# Side-chain edits in a nanobody designed against a DUF551 protein

The target was a DUF551 domain-containing protein from *Coprococcus*.

Target sequence: MSNGWIPTTERLPDQREFIESYVQSAYAAEFLVTIEGADKATTLYYSQTGVWFDEQREPYKVVAWMPLPERYKG

Starting nanobody, numbered sequentially along the chain: EVQLVESGGGLVQPGRSLTLSCAASGFAVSTYLMGWYRQAPGKQRELVAAILGGVTYYADSVKGRFTISRDNAKNSIYLQMNSLRPEDTALYYCAALIEEDLTFTLYWGQGTQVTVSS

The predicted pose of the binder on its target:
């Protein structure tokens, strides 16, 4: 049973997942991630070339990811 | 130098079709996410269609009527607009999301006007 998390060893975001996430942000694809060694989930950007990075353009090693939910519309 | 040049806009009657073209230079259109945005007077610019690799996206308001395509040999993207409505009236922009050294820059063309009116 999946809890929604996708290990990076199984697969990385594909082009559809990239473009759908890009549409939500209009800047770069952004995903919920678990960074290797971190004790909390966070978000990172995912480049078109397969690199996970933050707002300061620092790269990270990600062990699992999932799509962000849509924003609350209430 | 990145350049995007739109063409193909004009005045058309409701229900008709129009094809927009965007010629790119300074990068290969196959490498990055390409898109068409539009902006009507007094409204925010909205994404209407995008293409990345073999994957396309369409806004709900144009789905089934508009088709984005890419011709790598001509380094161009197109927007086929069918069944045009007055609410499609807008300035249409070609855009490219270009990535250099983890820096993303959204480049825009000058826009081409589409007016749908009796």
């Amino acid at each position: 049973m999946s809890n929604g998390w996708i290990p990076t060893t199984e697969r990385l975001p594909d082009q559809r997942e990239f473009i759908e996430s890009y549409v939500q942000s209009a800047y770069a694809a952004e995903f919920l991630v678990t960074i290797e060694g971190a004790d909390k989930a966070t978000t990172l950007y995912y480049s078109q070339t397969g690199v996970w990075f933050d707002e300061q353009r620092e790269p990270y090693k990600v062990v699992a990811w999932m799509p962000l939910p849509e924003r609350y519309k209430g | 130098e990145v350049q995007l040049v739109e063409s193909g806009g004009g005045l058309v009657q409701p229900g008709r079709s129009l094809t927009l073209s965007c010629a790119a230079s300074g990068f290969a259109v196959s490498t990055y996410l390409m898109g068409w945005y539009r902006q009507a007077p007094g409204k925010q610019r909205e994404l209407v269609a995008a293409i990345l690799g073999g994957v396309t996206y369409y806004a709900d308001s144009v789905k089934g009527r508009f088709t984005i395509s890419r011709d790598n040999a001509k380094n161009s993207i197109y927007l086929q607009m069918n069944s045009l409505r007055p609410e499609d009236t807008a300035l249409y922009y070609c855009a490219a999301l270009i990535e250099e050294d983890l820096t993303f820059t959204l480049y825009w063309g000058q826009g081409t006007q589409v007016t749908v009116s009796s």

All structures and binding outcomes described here were computed, and none was measured.

## 1. Y32→W and T103→I

The binder's Y32, in CDR1, grazed target Q48, while T103, in CDR3, lay against target R57 and hydrogen-bonded to it. In essence, Y32→W with T103→I moved predicted binding little, and the starting design was retained. The larger indole covered target Q48 and T49, while isoleucine met R57 without the hydrogen bond. These changes may have been minor or may have cancelled.

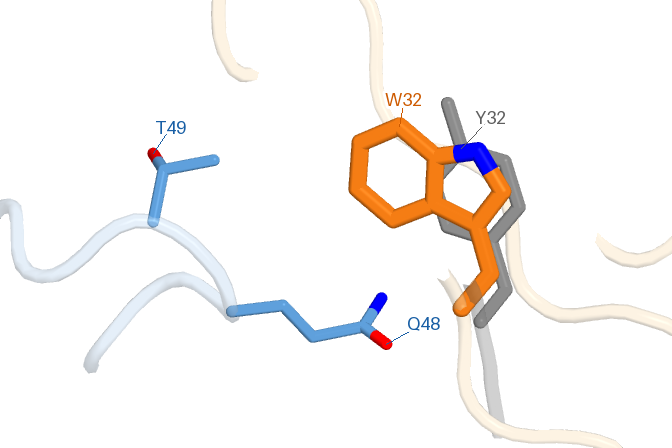
Y32→W beside target Q48 and T49, with the old side chain in gray, the new one in orange and target residues in blue. Here and below, any dashes link polar atoms that lie close in one sampled model; only those that persist from model to model count as bonds in the text.

## 2. L102→G and T103→G

In CDR3, L102 rested on target V51, F53 and R57, and T103 bonded to R57. The main finding was that removing both side chains left the predicted interaction about the same, and neither edit was kept. G103 scarcely reached the target, but G102 formed a backbone hydrogen bond to R57, which perhaps offset the lost packing.

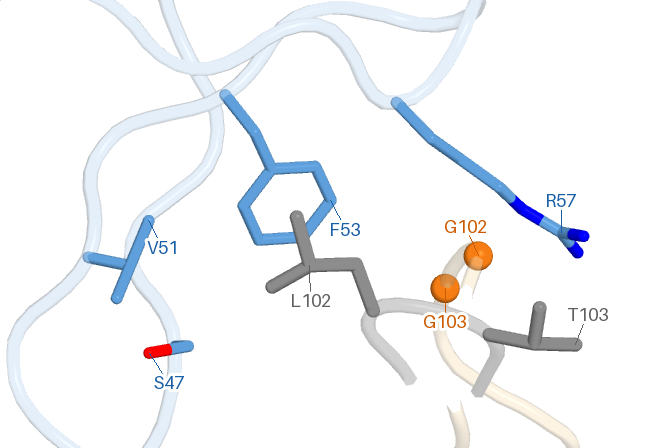
L102→G and T103→G with target S47, V51, F53 and R57.

## 3. L97→K and L106→D

CDR3 residue L97 lay against target Y22 and made a backbone hydrogen bond to Q48; L106 only brushed Y22. With both positions charged, the binder was predicted roughly to match the best design so far, which stood. Lysine still met Y22, plausibly through its aliphatic stem. Binder positions 33 and 97 lost their backbone bonds to Q48, and L33 and L52 lost some packing, but new backbone bonds from T31 to target Q48 and F104 to target Y27 may have compensated.

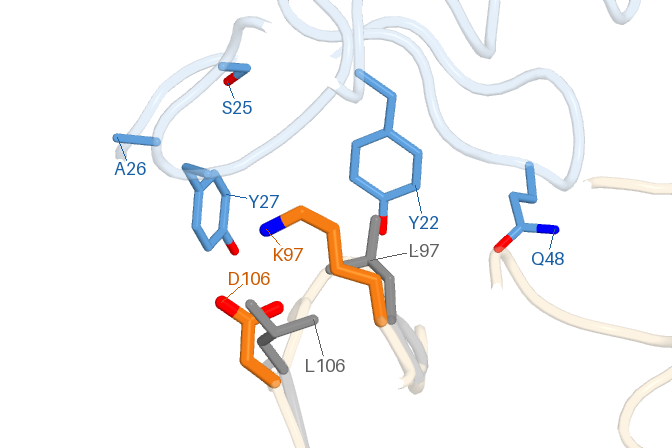
L97→K and L106→D near target Y22, Y27 and Q48.

## 4. L33→I and D101→E

L33, in CDR1, sat against F18, I19 and Y22 of a target helix and made a backbone bond to Q48. D101, in CDR3, grazed target R57. Overall, these edits shifted predicted binding little and were set aside. Isoleucine preserved the hydrophobic contacts without the backbone bond, suggesting that this bond was dispensable, and E101 remained peripheral.

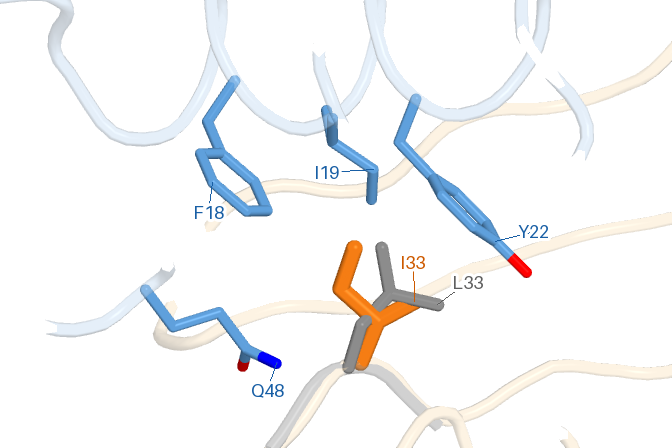
L33→I with target F18, I19, Y22 and Q48.

## 5. G54→S and E99→R

G54, in CDR2, lightly touched target Q15. E99, in CDR3, hydrogen-bonded to target S47, T49 and the backbone of Q48. The central result was a weaker predicted interaction, and the pair was discarded. The binder could no longer be placed reliably. Arginine probably could not replace a carboxylate that accepted bonds from this loop, although the serine may also have contributed.

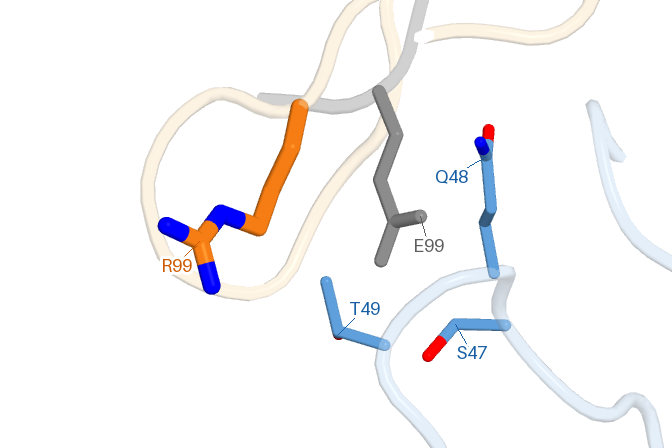
E99→R with target S47, Q48 and T49.

## 6. T31→S and T103→Y

T31, in CDR1, skimmed target Q48, and binder T103 hydrogen-bonded to target R57. Carrying serine and tyrosine, the binder was modelled as about equal to the best design so far and did not replace it. S31 stayed marginal. Y103 leaned on R57 without threonine's bond, while binder L102 gained a backbone bond to that arginine, possibly an even exchange.

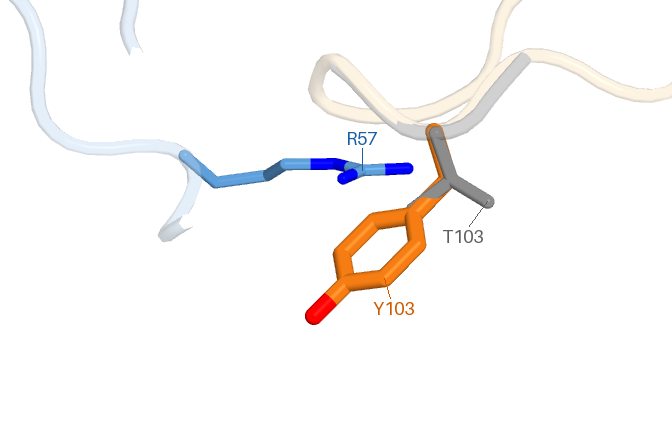
T103→Y beside target R57.

## 7. T31→S and T103→I

This design again altered the binder's light contact with target Q48 and its hydrogen bond to R57. On balance, the edits left predicted binding where it was and were not adopted. S31 still grazed Q48, and I103 rested against R57. The hydroxyl of T103 therefore seemed unnecessary.

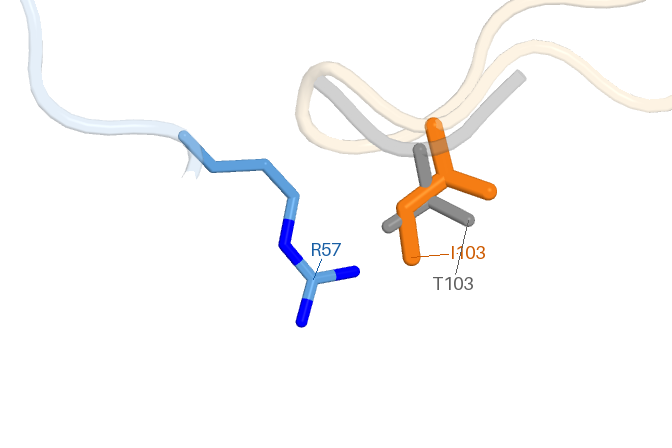
T103→I beside target R57.

## 8. L33→D and Y57→F

Binder L33 covered target F18, I19 and Y22, while Y57, in CDR2, met I19 and V23 on the same helix. The chief effect of the pair was to weaken the modelled interaction, so it was dropped. No dependable arrangement of the complex emerged. Burying a charge against a hydrophobic surface was the likelier cause, though loss of the tyrosine hydroxyl was not tested separately.

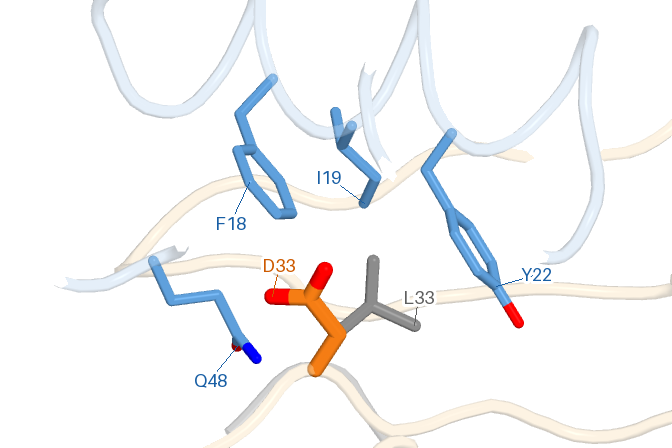
L33→D, with the variant laid onto the earlier design's pose, near target F18, I19, Y22 and Q48.

## 9. Y57→M and L102→Q

Binder Y57 contacted target I19 and V23, and L102 contacted target V51, F53 and R57. With both replaced, the binder was predicted to underperform the best design so far and was rejected. Its position on the target was uncertain. Because design 2 had tolerated losing the leucine, the missing ring at 57 was a plausible cause, but a polar amide beside V51 and F53 could also have been costly.

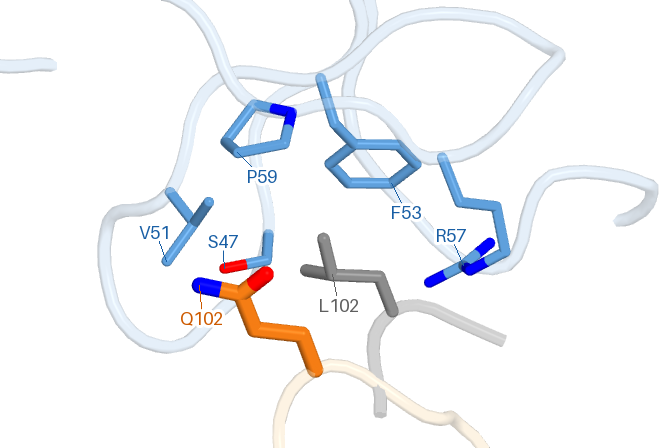
L102→Q near target V51, F53, R57 and P59.

## 10. L33→P and L102→G

These binder leucines lay on separate target patches, L33 on F18, I19 and Y22, and L102 on V51, F53 and R57. In short, the edits lowered predicted binding and were not retained. The model gave no trustworthy contacts. G102 had been tolerated in design 2, so suspicion fell on proline, which lacks a backbone NH and may have distorted the packing at position 33.

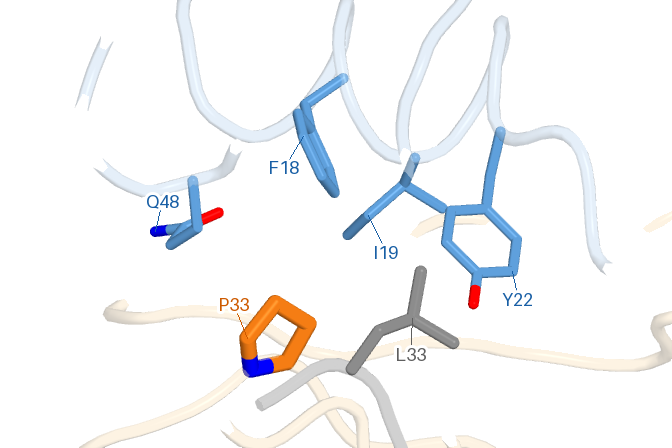
L33→P with target F18, I19, Y22 and Q48.

## 11. T31→R and T105→D

Binder T31 only brushed target Q48, and T105, in CDR3, had no persistent contact. The main finding was that this pair strengthened the predicted interaction, and both edits were carried forward. The contacts did not explain the gain: R31 remained marginal, D105 had no steady partner on the target, and binder T103 lost its hydrogen bond to target R57.

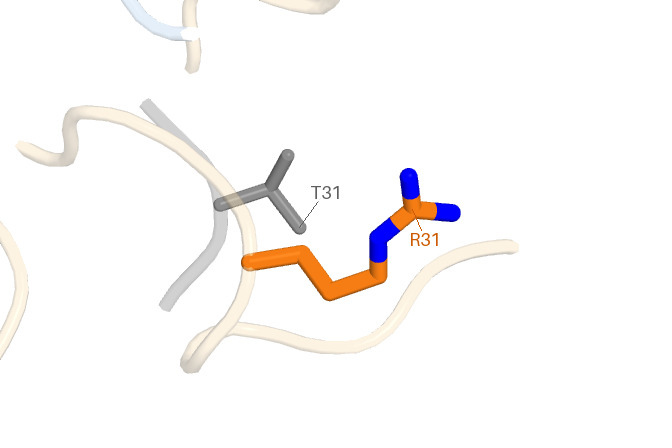
T31→R, with no target residue close enough to be drawn.

## 12. G54→T and L106→E

In the new background, binder G54 made a backbone hydrogen bond to target Q15, and L106 rested on target Y27. With these edits in place, predicted binding roughly equalled that of the best design so far, which was kept. T54 merely grazed Q15, while E106 still met Y27. Target Q48 gained a backbone bond from binder R31 but lost one from L97, along with packing from Y32, suggesting a rearrangement without net benefit.

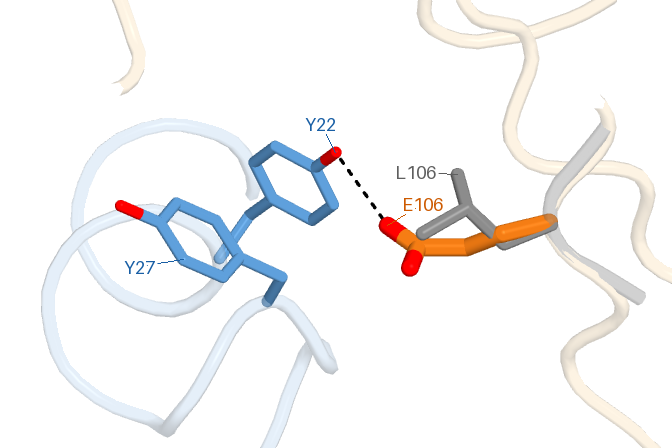
L106→E near target Y22 and Y27, with the old binder laid onto the new pose.

## 13. Y57→V and E99→T

Binder Y57 lay against target I19, and E99 hydrogen-bonded to target S47, T49 and the Q48 backbone. Taken together, the edits pushed predicted binding downward and were discarded. The complex was too uncertain to interpret. Both replacements were shorter and β-branched, so either might have failed to reach its former partners.

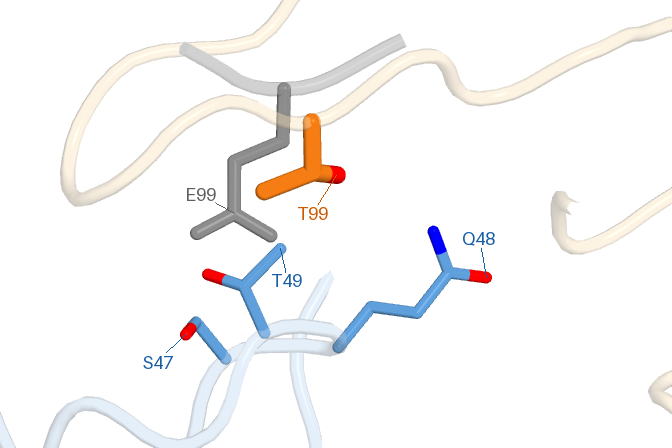
E99→T with target S47, Q48 and T49.

## 14. R31→T and L33→D

Binder R31, here returned to threonine, skimmed target Q48; L33 met target I19 and Y22 and made a backbone bond to Q48. The central result was a much weaker predicted interaction, and neither edit was kept. No reliable binding geometry was found. As in design 8, aspartate probably suited the hydrophobic helix poorly, and the reversion may have added to the loss.

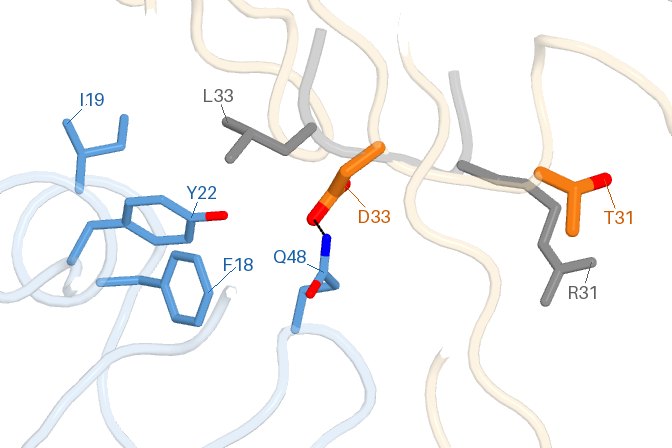
L33→D and R31→T with target F18, I19, Y22 and Q48.

## 15. Y32→W and F104→P

Binder Y32 rested on target Q48, and F104, in CDR3, contacted target Y27, S47, F53 and R57. With tryptophan and proline in place, the binder was predicted to outbind the best design so far by a wide margin, and it took that design's place. W32 stayed on Q48, P104 sat against target Y27, A28 and F53, and binder T103 regained its bond to R57.

Proline fits well against aromatic rings and restricts the backbone, so it may have held CDR3 in a favorable shape. The neutral result of design 1, which included W32, also pointed toward proline, although neither edit was isolated.

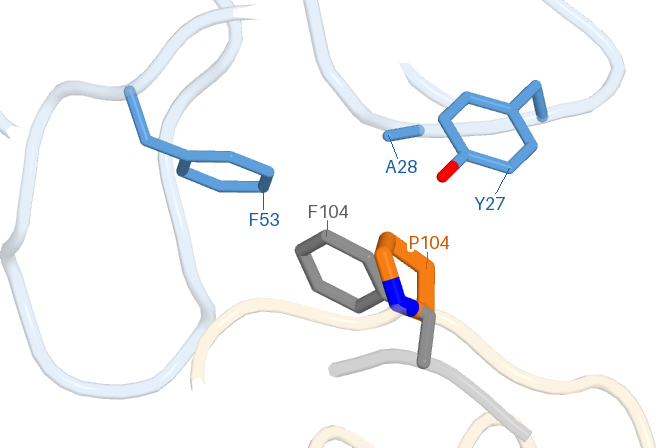
F104→P near target Y27, A28 and F53, with the old binder laid onto the new pose.

## 16. L97→R and E99→G

Binder L97 now touched target F18 and Y22, E99 lay along target S47 and Q48, and both hydrogen-bonded to Q48. In essence, the edits drove predicted binding sharply downward and were rejected. The binder's placement became unreliable. Since design 3 had accommodated a positive charge at 97, removal of the glutamate seemed the likelier cause, though the bulkier arginine could not be excluded.

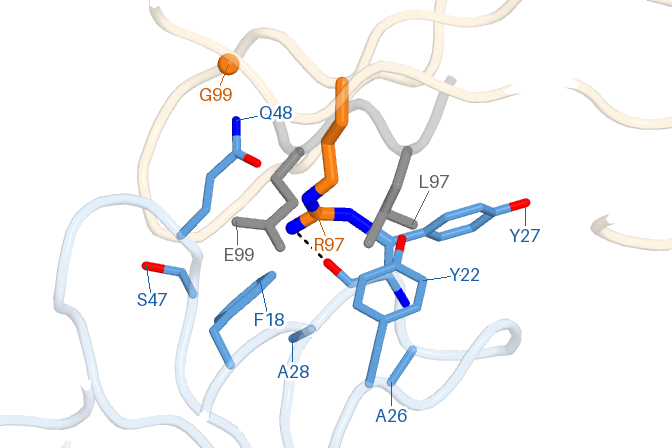
L97→R and E99→G near target F18, Y22, S47 and Q48.

## 17. L102→Y and T103→I

Binder L102 lay on target V51, F53 and R57, and T103 hydrogen-bonded to R57. The chief effect of this pair was a stronger predicted interaction, and both edits were adopted. Y102 kept V51 and F53, reached target P59 and bonded to the R57 backbone, while I103 pressed against F53 and R57. Target T49 also gained packing from binder W32 and hydrogen bonds from E99.

Broader coverage of the F53 patch plausibly explained the gain. I103 had brought no evident benefit in designs 1 and 7, but it may have behaved differently between Y102 and P104.

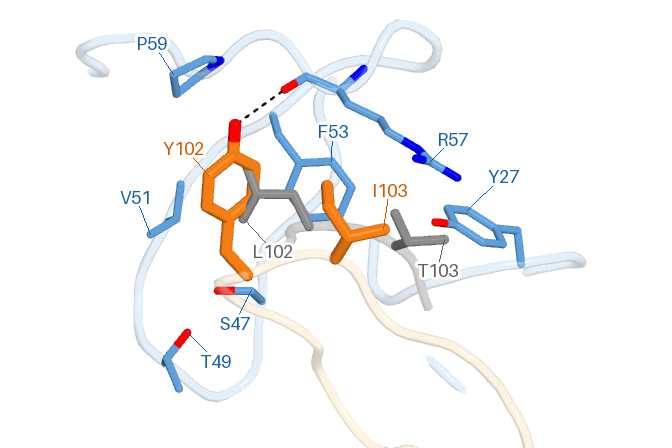
L102→Y and T103→I near target V51, F53, R57 and P59.

## 18. Y57→K and E99→N

Binder Y57 covered target I19 and V23, while E99 bonded to the side chains and backbone of target Q48 and T49. With lysine and asparagine substituted, predicted binding fell far below that of the best design so far, which stood. No credible complex was obtained. Lysine may have brought charge onto a nonpolar surface, and the shorter, neutral asparagine may have failed to sustain the hydrogen bonds.

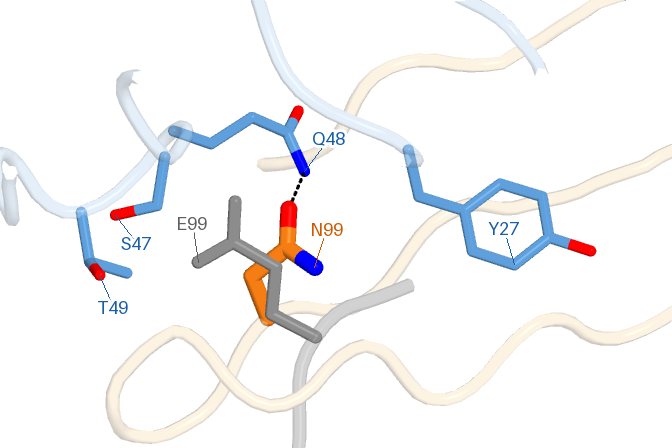
E99→N with target Y27, S47, Q48 and T49.

## The final design and the target's preferences

Design 17 was the best overall, combining T31→R, Y32→W, L102→Y, T103→I, F104→P and T105→D. Its interface was modelled with confidence, and its predicted binding far exceeded that of the starting nanobody.

Final sequence: EVQLVESGGGLVQPGRSLTLSCAASGFAVSRWLMGWYRQAPGKQRELVAAILGGVTYYADSVKGRFTISRDNAKNSIYLQMNSLRPEDTALYYCAALIEEDYIPDLYWGQGTQVTVSS

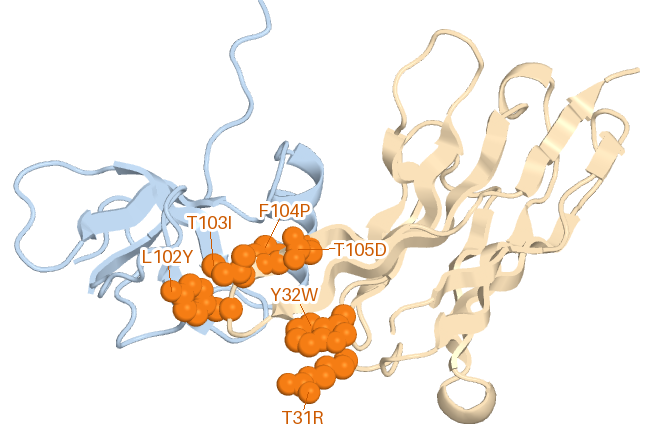
The final complex, with the target in pale blue, the binder in pale orange and side chains that differ from the start as orange spheres.

Along the target helix from Q15 to V23, the predictions favored a largely hydrophobic binder surface made of L33, L47, L52, V55, Y57 and L97, with framework Y37 hydrogen-bonding to target Y22. Position 33 accepted leucine or isoleucine, and 97 tolerated lysine. Against the target loop from S47 to T49, they favored glutamate at binder position 99 as a long hydrogen-bond acceptor, with W32 packed alongside. Every design that replaced E99 or Y57 fared worse, though each also carried a second edit.

Around target Y27, F53 and R57, the preferred CDR3 combination was an aromatic Y102, a branched hydrophobic I103 and a rigid P104. Binder R31 and D105 were favored as a pair, for reasons the contacts did not reveal. The predictions argued against aspartate or proline at 33, against giving up the tyrosine at 57, and against shortening, neutralizing or reversing the charge of the glutamate at 99.